How single substitutions shift an antibody's predicted grip on a DUF2922 domain

The target is a DUF2922 domain-containing protein from Bombilactobacillus; the sequence shown may be one domain of it.

Target sequence: MRVLQLGFKTQSGKKRSLSLKYIDQNLDAATVLQQMQAIAAAKLFVKNNEEIYFEPVSAKYVETKEVPLF

The binder is an antibody Fv, a heavy and a light variable domain. Its residues carry the prefixes H: and L:, and residues without a prefix belong to the target. Numbering runs sequentially along each chain.

Starting design: VH: EVQLVESGGGLVQPGGSLRLSCAASGYTISDYFIHWVRQAPGKGLEWIGGILPGLSFSIFSPKFKGRFTISADTSKNTAYLQMNSLRAEDTAVYYCARLNGRSSYDYWGQGTLVTVSS VL: DIQMTQSPSSLSASVGDRVTITCRASSSIRSDRFHWYQQKPGKAPKLLIYSASNLESGVPSRFSGSRSGTDFTLTISSLQPEDFATYYCQQLFGGVTFGQGTKVEIK

This is the structural model for those sequences.
Amino acid sequence: MRVLQLGFKTQSGKKRSLSLKYIDQNLDAATVLQQMQAIAAAKLFVKNNEEIYFEPVSAKYVETKEVPLF
Amino acid sequence: EVQLVESGGGLVQPGGSLRLSCAASGYTISDYFIHWVRQAPGKGLEWIGGILPGLSFSIFSPKFKGRFTISADTSKNTAYLQMNSLRAEDTAVYYCARLNGRSSYDYWGQGTLVTVSS
Amino acid sequence: DIQMTQSPSSLSASVGDRVTITCRASSSIRSDRFHWYQQKPGKAPKLLIYSASNLESGVPSRFSGSRSGTDFTLTISSLQPEDFATYYCQQLFGGVTFGQGTKVEIK
């Protein structure tokens, strides 16, 4: 299963990510950036009195494989 | 010419359910939050929540979480508000509005009236 | 949780009057998260001023917005007949909160 992982810089300059499951597996970089910019512009996502999805910095699909040994 | 048009309002009994639609034209909804805001008769504006349809990413006022859900169908350029377990105090005009890059509602629909009465 | 308190709740004024409406935030907020809307009876709200002081396209220059500390002010320099409406302030910080509204009526 591939998870879309959106990386943001918080208002104080720390790293924060937003992970989305069950998302279109074929979004391109420009589309994802535009949607991340909408999240940042919403100004609704606040923790500890600062915006956490303040500035888009990265986006990736993450796939995890588990290989059991026993 | 961006337009938003709400539909699906009407008379419903307490405990009932209703789904409102917000049909958009003049732009593609995938890239903008659409918010739902309601106004009870003679009262002020109250934020319900919103969705960014391209990511199926929604946010709610804590007051409405659990009874209301927000969804979208990007192929129909339409957002939805599903309202369950309706009460008399849910009687209001329901608006959808687009959130722009300046965090303001630059386009609103005309509103659709929901009346919850026995 | 930020509360927005408008004053007055209503006012009566004559055409040509200078009208001032104040919205006070319960704690400090940024101007770029504060907006004013106008709503006429039976109509949807309309964006009037964004980011505390910037006129939305098509809004007459008699409208202005300003800020002093936690007090945000909407001013109509010379009230016109089409300005009789209810005005709402709005903030966005962790949620969306509107003021309770200020109804402007003809005297």

Structures and outcomes alike are computed, not measured: every rise, fall or tie in affinity below is a model's estimate, and whether any design really binds is unknown.

How does the starting design sit? In the model, the heavy chain covers a greasy patch built from a helix (A38, I39, A42), two strands (L18, L20) and nearby loops (I23, L44, F45). H:F33, H:L52, H:L55, H:F57 and H:I59 supply most of the nonpolar contact. H:D31 rests against Q34, H:L99 meets A42, and the side chain of H:S103 hydrogen-bonds to the backbone of A41 while touching K43. The light chain covers a more polar edge: L:R33 forms a salt bridge with E51, L:L92 meets L44, and L:F93 lies against V46 and N49.

In each round, substitutions are made on the current lead, which is the starting design until something replaces it.

1. Take H:L55, in the second heavy-chain loop, and make the substitution L55I. One nonpolar side chain replaces another of the same size but different shape. Does the shape matter?
Result: Predicted affinity is essentially unchanged, and the current lead stays. Leucine touches L20, I23 and Q35; isoleucine keeps L20 and Q35 but lets go of I23, while H:F57 picks up L20. The likely reason for the tie is that the greasy character of the position survives.

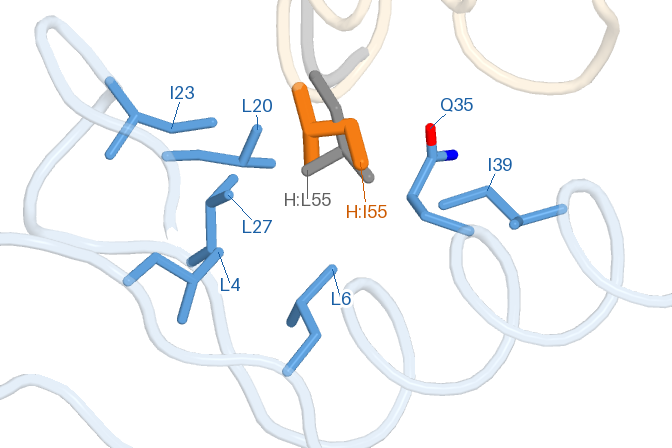
Close-up of H:L55I, with the old side chain in gray, the new one in orange and target residues L20, I23 and Q35 among those in blue. In every panel, a dashed line is a polar contact in that particular model; the text follows the consensus of the predictions, so the two can differ.

2. Now change two heavy-chain loops at once: H:L55D + H:S103W. One substitution brings in a negative charge, the other a large aromatic ring. What should we expect?
Result: The pair is strongly disfavored by the calculation, and the current lead is kept. Neither new side chain is placed reliably, so there are no new contacts to read. What is at stake is leucine's contact with L20, I23 and Q35, and serine's hydrogen bond to the backbone of A41. A charge probably suits the greasy site at 55 badly, but this round cannot divide the loss between the two changes.

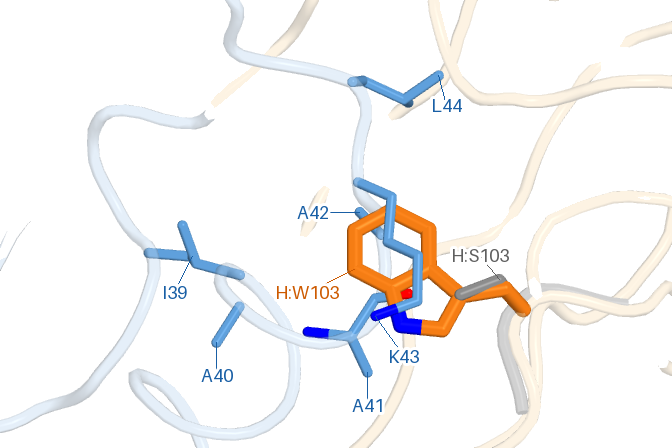
Close-up of H:S103W laid onto the earlier design's pose, with target residues A41, A42 and K43 among those drawn.

3. What if position 103, in the third heavy-chain loop, changes alone? The substitution is H:S103Y, which keeps a hydroxyl but adds a bulky ring.
Result: Predicted affinity is far lower, and the current lead stands. Serine's hydrogen bond to the backbone of A41 and its contact with K43 disappear; tyrosine lies against A41 and A42 instead. Around it, H:L99 loses A42 and L:R33 loses its salt bridge with E51, though L:R33 gains a hydrogen bond to the backbone of A41 and L:F93 reaches K43 and E51. The added bulk may be what disturbs these neighbors.

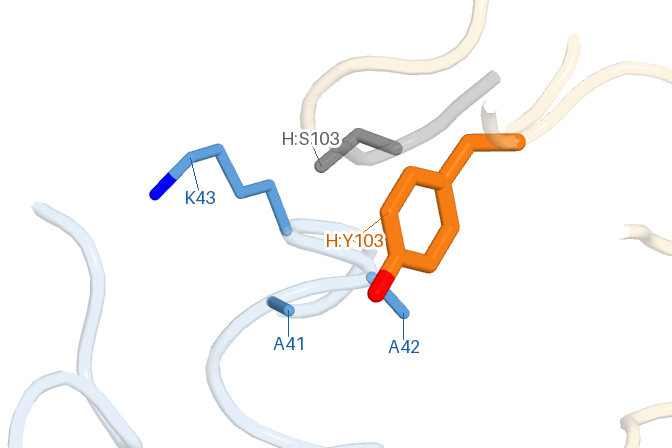
Close-up of H:S103Y, with target residues A41, A42 and K43.

4. Next, H:F33 in the first heavy-chain loop. The substitution F33T trades a large aromatic ring for a small, partly polar side chain. Can threonine do the job?
Result: The variant is predicted to bind far more weakly, so the current lead remains. Phenylalanine spans A38, I39, A42 and F45, all nonpolar. Threonine has no dependable modelled position, and it is probably too small and too polar to replace that contact.

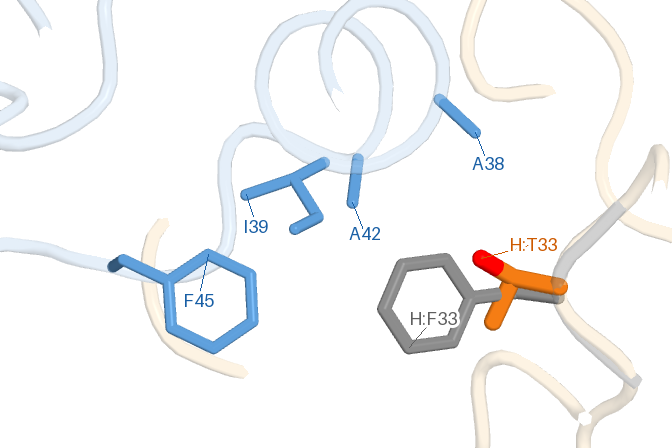
Close-up of H:F33T laid onto the earlier design's pose, with target residues A38, I39, A42 and F45.

5. Back to position 55, with a partner in the third heavy-chain loop: H:L55Y + H:N100L. One site receives an aromatic ring with a hydroxyl; the other swaps a polar side chain for a greasy one. Is either change welcome?
Result: Together they are heavily disfavored by the calculation, and the current lead carries on. H:L55 gives up a settled place against L20, I23 and Q35, whereas H:N100 had no lasting target contact to lose. Neither replacement is modelled with confidence. Tyrosine's extra bulk may fit poorly where leucine sat, but the two effects are not separated.

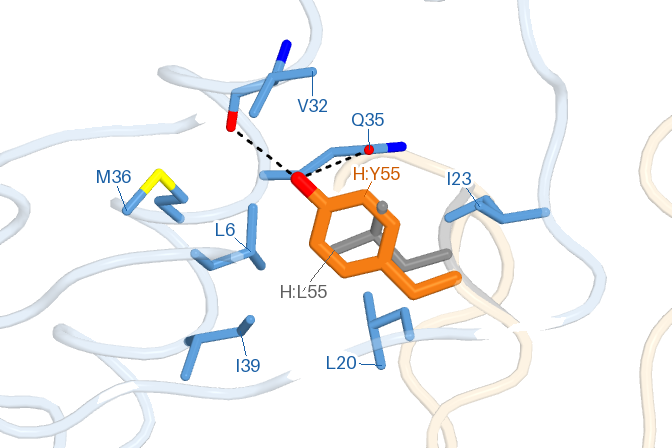
Close-up of H:L55Y, with target residues L20, I23, Q35 and I39 among those drawn.

6. Suppose arginine goes into both chains: H:L55R + L:L92R, the second in the third light-chain loop. Can two long, positively charged side chains stand in for two leucines?
Result: Predicted affinity falls steeply, and the current lead is untouched. The leucines had met L20, I23 and Q35 on the heavy side and L44 on the light side. Neither arginine settles into a trustworthy position. Placing charge against mostly nonpolar neighbors is a plausible cause, though the share owed to each arginine is unknown.

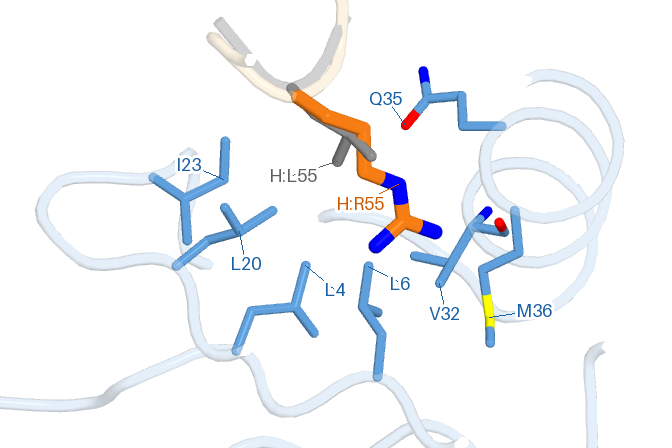
Close-up of H:L55R laid onto the earlier design's pose, with target residues L4, L20, I23 and Q35 among those drawn.

7. Here position 55 changes alone, to something small: H:L55S. Is it enough simply to avoid bulk and charge?
Result: No; this substitution is predicted to bind far more weakly, and the current lead holds. Serine loses L20, I23 and Q35 and touches Y22 instead. H:F57 gains L20, just as it did with isoleucine at 55, but here that is no rescue. A short, polar side chain probably cannot replace leucine's greasy surface.

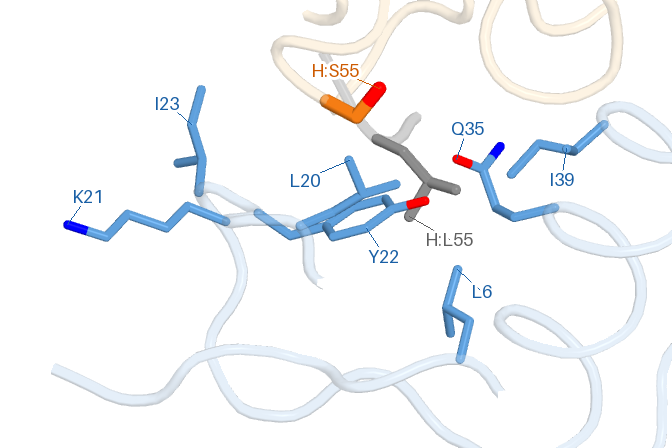
Close-up of H:L55S, with target residues L20, Y22, I23 and Q35 among those drawn.

8. Asparagine is polar and uncharged, and closer to leucine in size. Try it in both chains: H:L55N + L:G95N. Does the better match in size help?
Result: The pair is disfavored by the calculation, by a clear but not extreme margin, so the current lead stays. H:N55 keeps L20 but loses I23 and Q35, while L:N95 only grazes L44, as the glycine did. Elsewhere, L:G94 gains a backbone-to-backbone hydrogen bond with K43 and L:R33 loses some contact with E51. Lost greasy contact at 55 is a reasonable suspect, not a proven one.

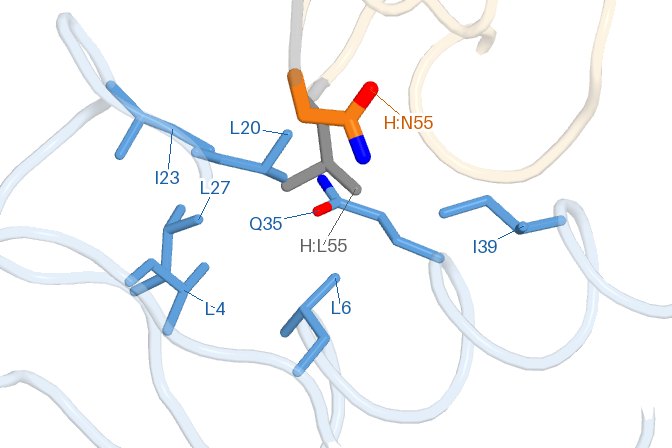
Close-up of H:L55N, with target residues L20, I23, L27 and Q35 among those drawn.

9. Move to the first heavy-chain loop and the substitution H:S30N. A small polar residue becomes a slightly larger polar one. Does anything change?
Result: Hardly; predicted affinity is level with that of the current lead, which is retained. Both serine and asparagine only skim Q35. The light chain shows the same shift as in the previous round, with L:G94 bonding to K43 and L:R33 easing off E51, so that shift alone does not signal a loss.

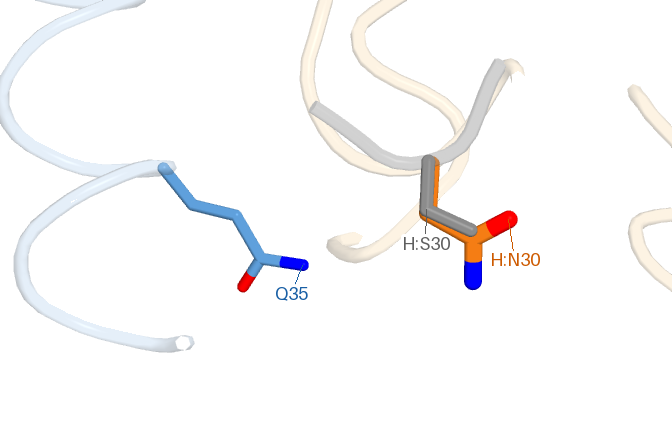
Close-up of H:S30N, with target residue Q35.

10. What about a stiffer residue in the third heavy-chain loop? The substitution is H:G101P.
Result: The calculation sees no real difference, and the current lead keeps its place. Glycine touches A41 only lightly, and so does proline. With so little contact before or after, a neutral outcome is unsurprising.

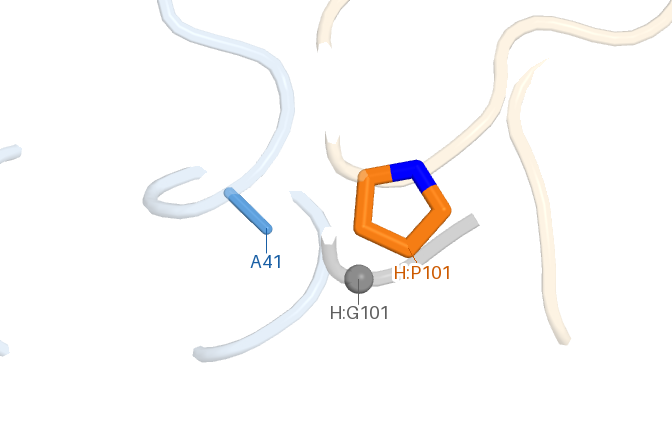
Close-up of H:G101P, with target residue A41.

11. Now H:F57L, in the second heavy-chain loop. An aromatic side chain gives way to a smaller one that is still nonpolar. Is the ring needed here?
Result: Apparently not: the variant is predicted to bind more tightly and becomes the current lead. Leucine gives up L18 but keeps I39 and F45. Nearby, H:W47 gains L44 as L:L92 loses it, L:F93 adds E51, and L:G94 forms its backbone bond with K43. Leucine may simply suit this greasy spot better, but the contacts show a trade more than an obvious gain.

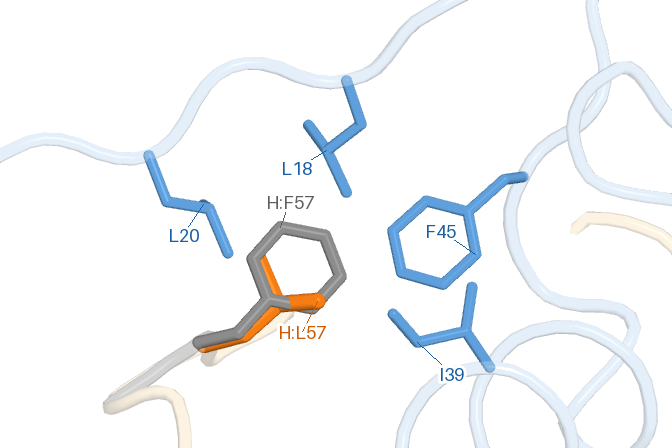
Close-up of H:F57L, with target residues L18, L20, I39 and F45.

12. With H:L57 in place, turn to the third light-chain loop and L:V96T. The two side chains are similar in size, but threonine is more polar. Will that register?
Result: It does, and predicted affinity is lower, so the current lead is unchanged. Valine's slight touch on L44 is lost. H:W47 also leaves L44, and H:F33 exchanges A38 for L44. Yet H:S30 and H:D31 gain hydrogen bonds to Q35 and Q34, so the contacts do not fully explain the drop.

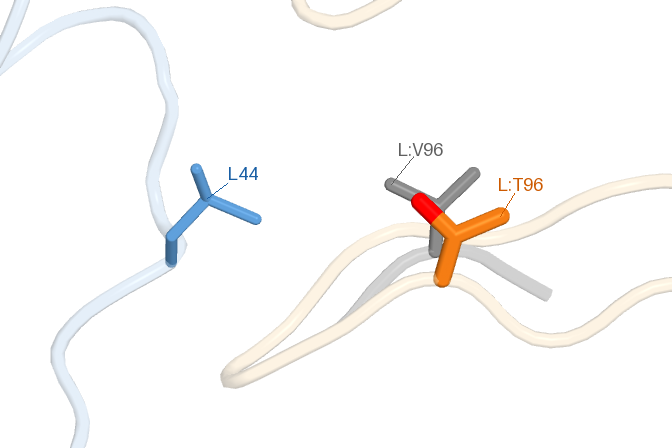
Close-up of L:V96T, with target residue L44.

13. Glycine has no side chain. What happens when the second heavy-chain loop gains one through H:G54H?
Result: The substitution is disfavored by the calculation, and the current lead remains in place. Histidine actually makes firmer contact, with L27 and Q35, where glycine only brushed I23, L27 and Q35. The backbones of H:S30 and H:D31 also gain hydrogen bonds to Q35 and Q34, while H:D31 loses another to Q35. More contact does not bring a better prediction here, and the listed contacts do not say why.

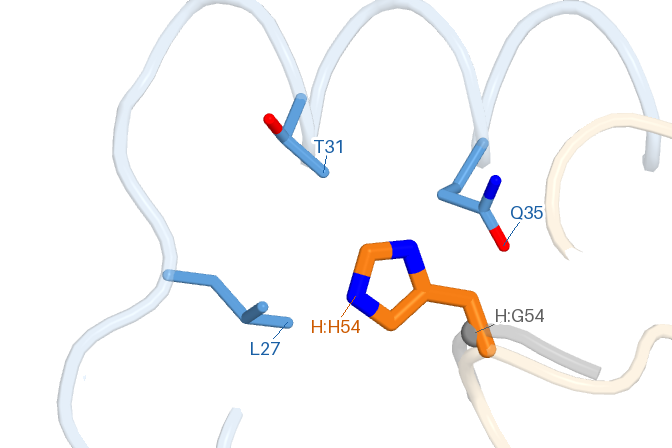
Close-up of H:G54H, with target residues L27, T31 and Q35.

14. Consider H:L52K, also in the second heavy-chain loop. Lysine is long and positively charged. Could a new polar bond pay for a lost leucine?
Result: Not by this estimate; the variant is predicted to bind much more weakly, and the current lead survives. Leucine covers Q35, A38 and I39. Lysine hydrogen-bonds to Q35 but abandons the two nonpolar residues, and H:F33 leaves A38 as well. Losing greasy contact on the helix is the likeliest cost.

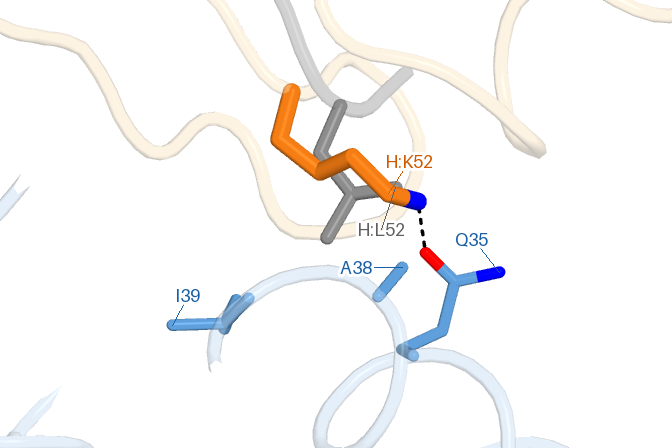
Close-up of H:L52K, with target residues Q35, A38 and I39.

15. Methionine is nonpolar and flexible. Combine it with a light-chain change: H:L55M + L:G94S. Does a greasy residue at 55 guarantee a good result?
Result: It does not; predicted affinity is far lower, and the current lead is kept. Methionine retains L20, I23 and Q35 and even adds L4, so its own contacts do not account for the loss. L:S94, however, no longer has the backbone bond to K43 that L:G94 made, and H:F33 loses A38. The light-chain change may matter, but the pair was never split.

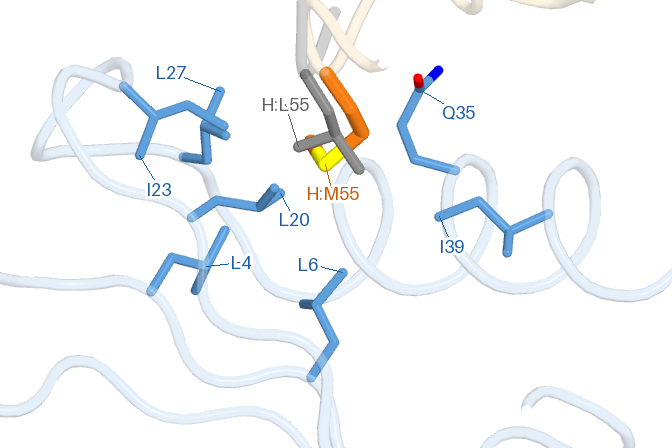
Close-up of H:L55M, with target residues L4, L20, I23 and Q35 among those drawn.

16. Finally, two glycine exchanges in the heavy chain: H:S30G + H:G101L. One removes a small polar side chain, the other adds a greasy one. How do they balance?
Result: The pair is favored by the calculation and becomes the current lead. H:L101 now lies against Q37 and A38, where glycine only brushed A41, and the backbone of H:G30 hydrogen-bonds to Q35. H:D31 trades a hydrogen bond to Q35 for a backbone one to Q34. The new nonpolar contact may help, but neither substitution is tested alone. The bond from residue 30 also appeared in weaker variants, so it is no guarantee of success.

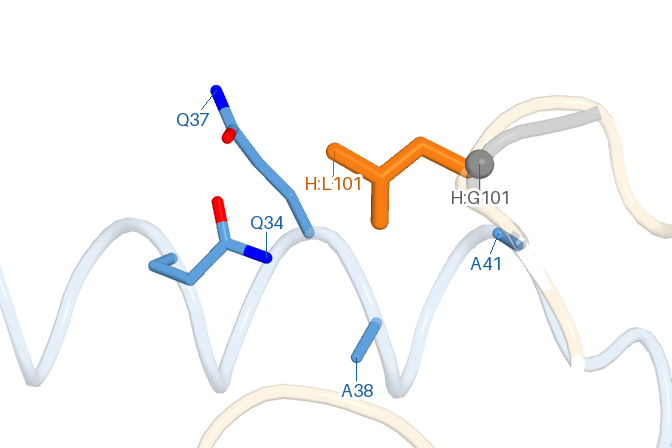
Close-up of H:G101L, with target residues Q34, Q37, A38 and A41.

The last lead is the best design overall. It carries H:S30G, H:F57L and H:G101L, and its predicted affinity is far higher than that of the starting design.

Final design: VH: EVQLVESGGGLVQPGGSLRLSCAASGYTIGDYFIHWVRQAPGKGLEWIGGILPGLSLSIFSPKFKGRFTISADTSKNTAYLQMNSLRAEDTAVYYCARLNLRSSYDYWGQGTLVTVSS VL: DIQMTQSPSSLSASVGDRVTITCRASSSIRSDRFHWYQQKPGKAPKLLIYSASNLESGVPSRFSGSRSGTDFTLTISSLQPEDFATYYCQQLFGGVTFGQGTKVEIK

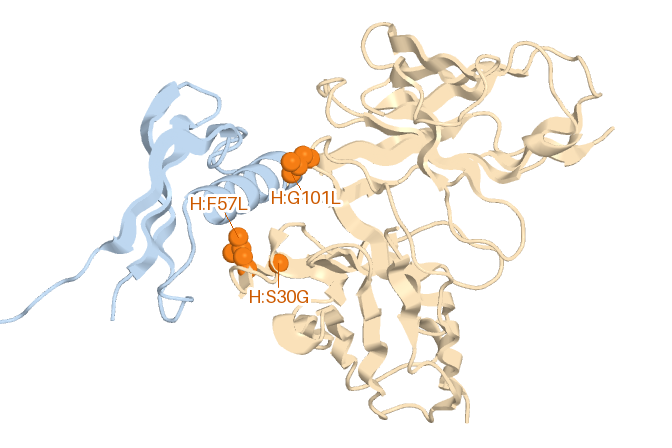
The whole final complex, with the target in pale blue, the binder in pale orange and the side chains that differ from the start as orange spheres.

What does this target want from a binder? The predictions favor a nonpolar heavy-chain surface over the helix and its neighbors. At H:55, leucine and isoleucine score alike, and serine alone is far worse. Asparagine, aspartate, arginine and tyrosine also fall, though each came with a partner, and methionine's poor result is clouded by L:G94S. At H:52, leucine is preferred to lysine, and at H:33 phenylalanine to threonine. At H:57, leucine beats phenylalanine, so a bigger ring is not always better.

Around that core, small residues earn their place. Serine at H:103 can bond to the backbone of A41, and tyrosine there is costly. Glycine at H:54 is preferred to histidine. H:101 tolerates proline, and leucine there belongs to a favorable pair. H:30 accepts asparagine, while glycine's benefit is not separated from that of H:L101.

On the light chain, valine at L:96 is preferred to threonine. L:R33, facing E51, and the backbone bond from L:G94 to K43 look worth keeping, though neither position was tested alone. Above all, the predictions advise against putting charge or small polar side chains where leucine or phenylalanine covers the greasy patch, and against judging a design by its number of contacts.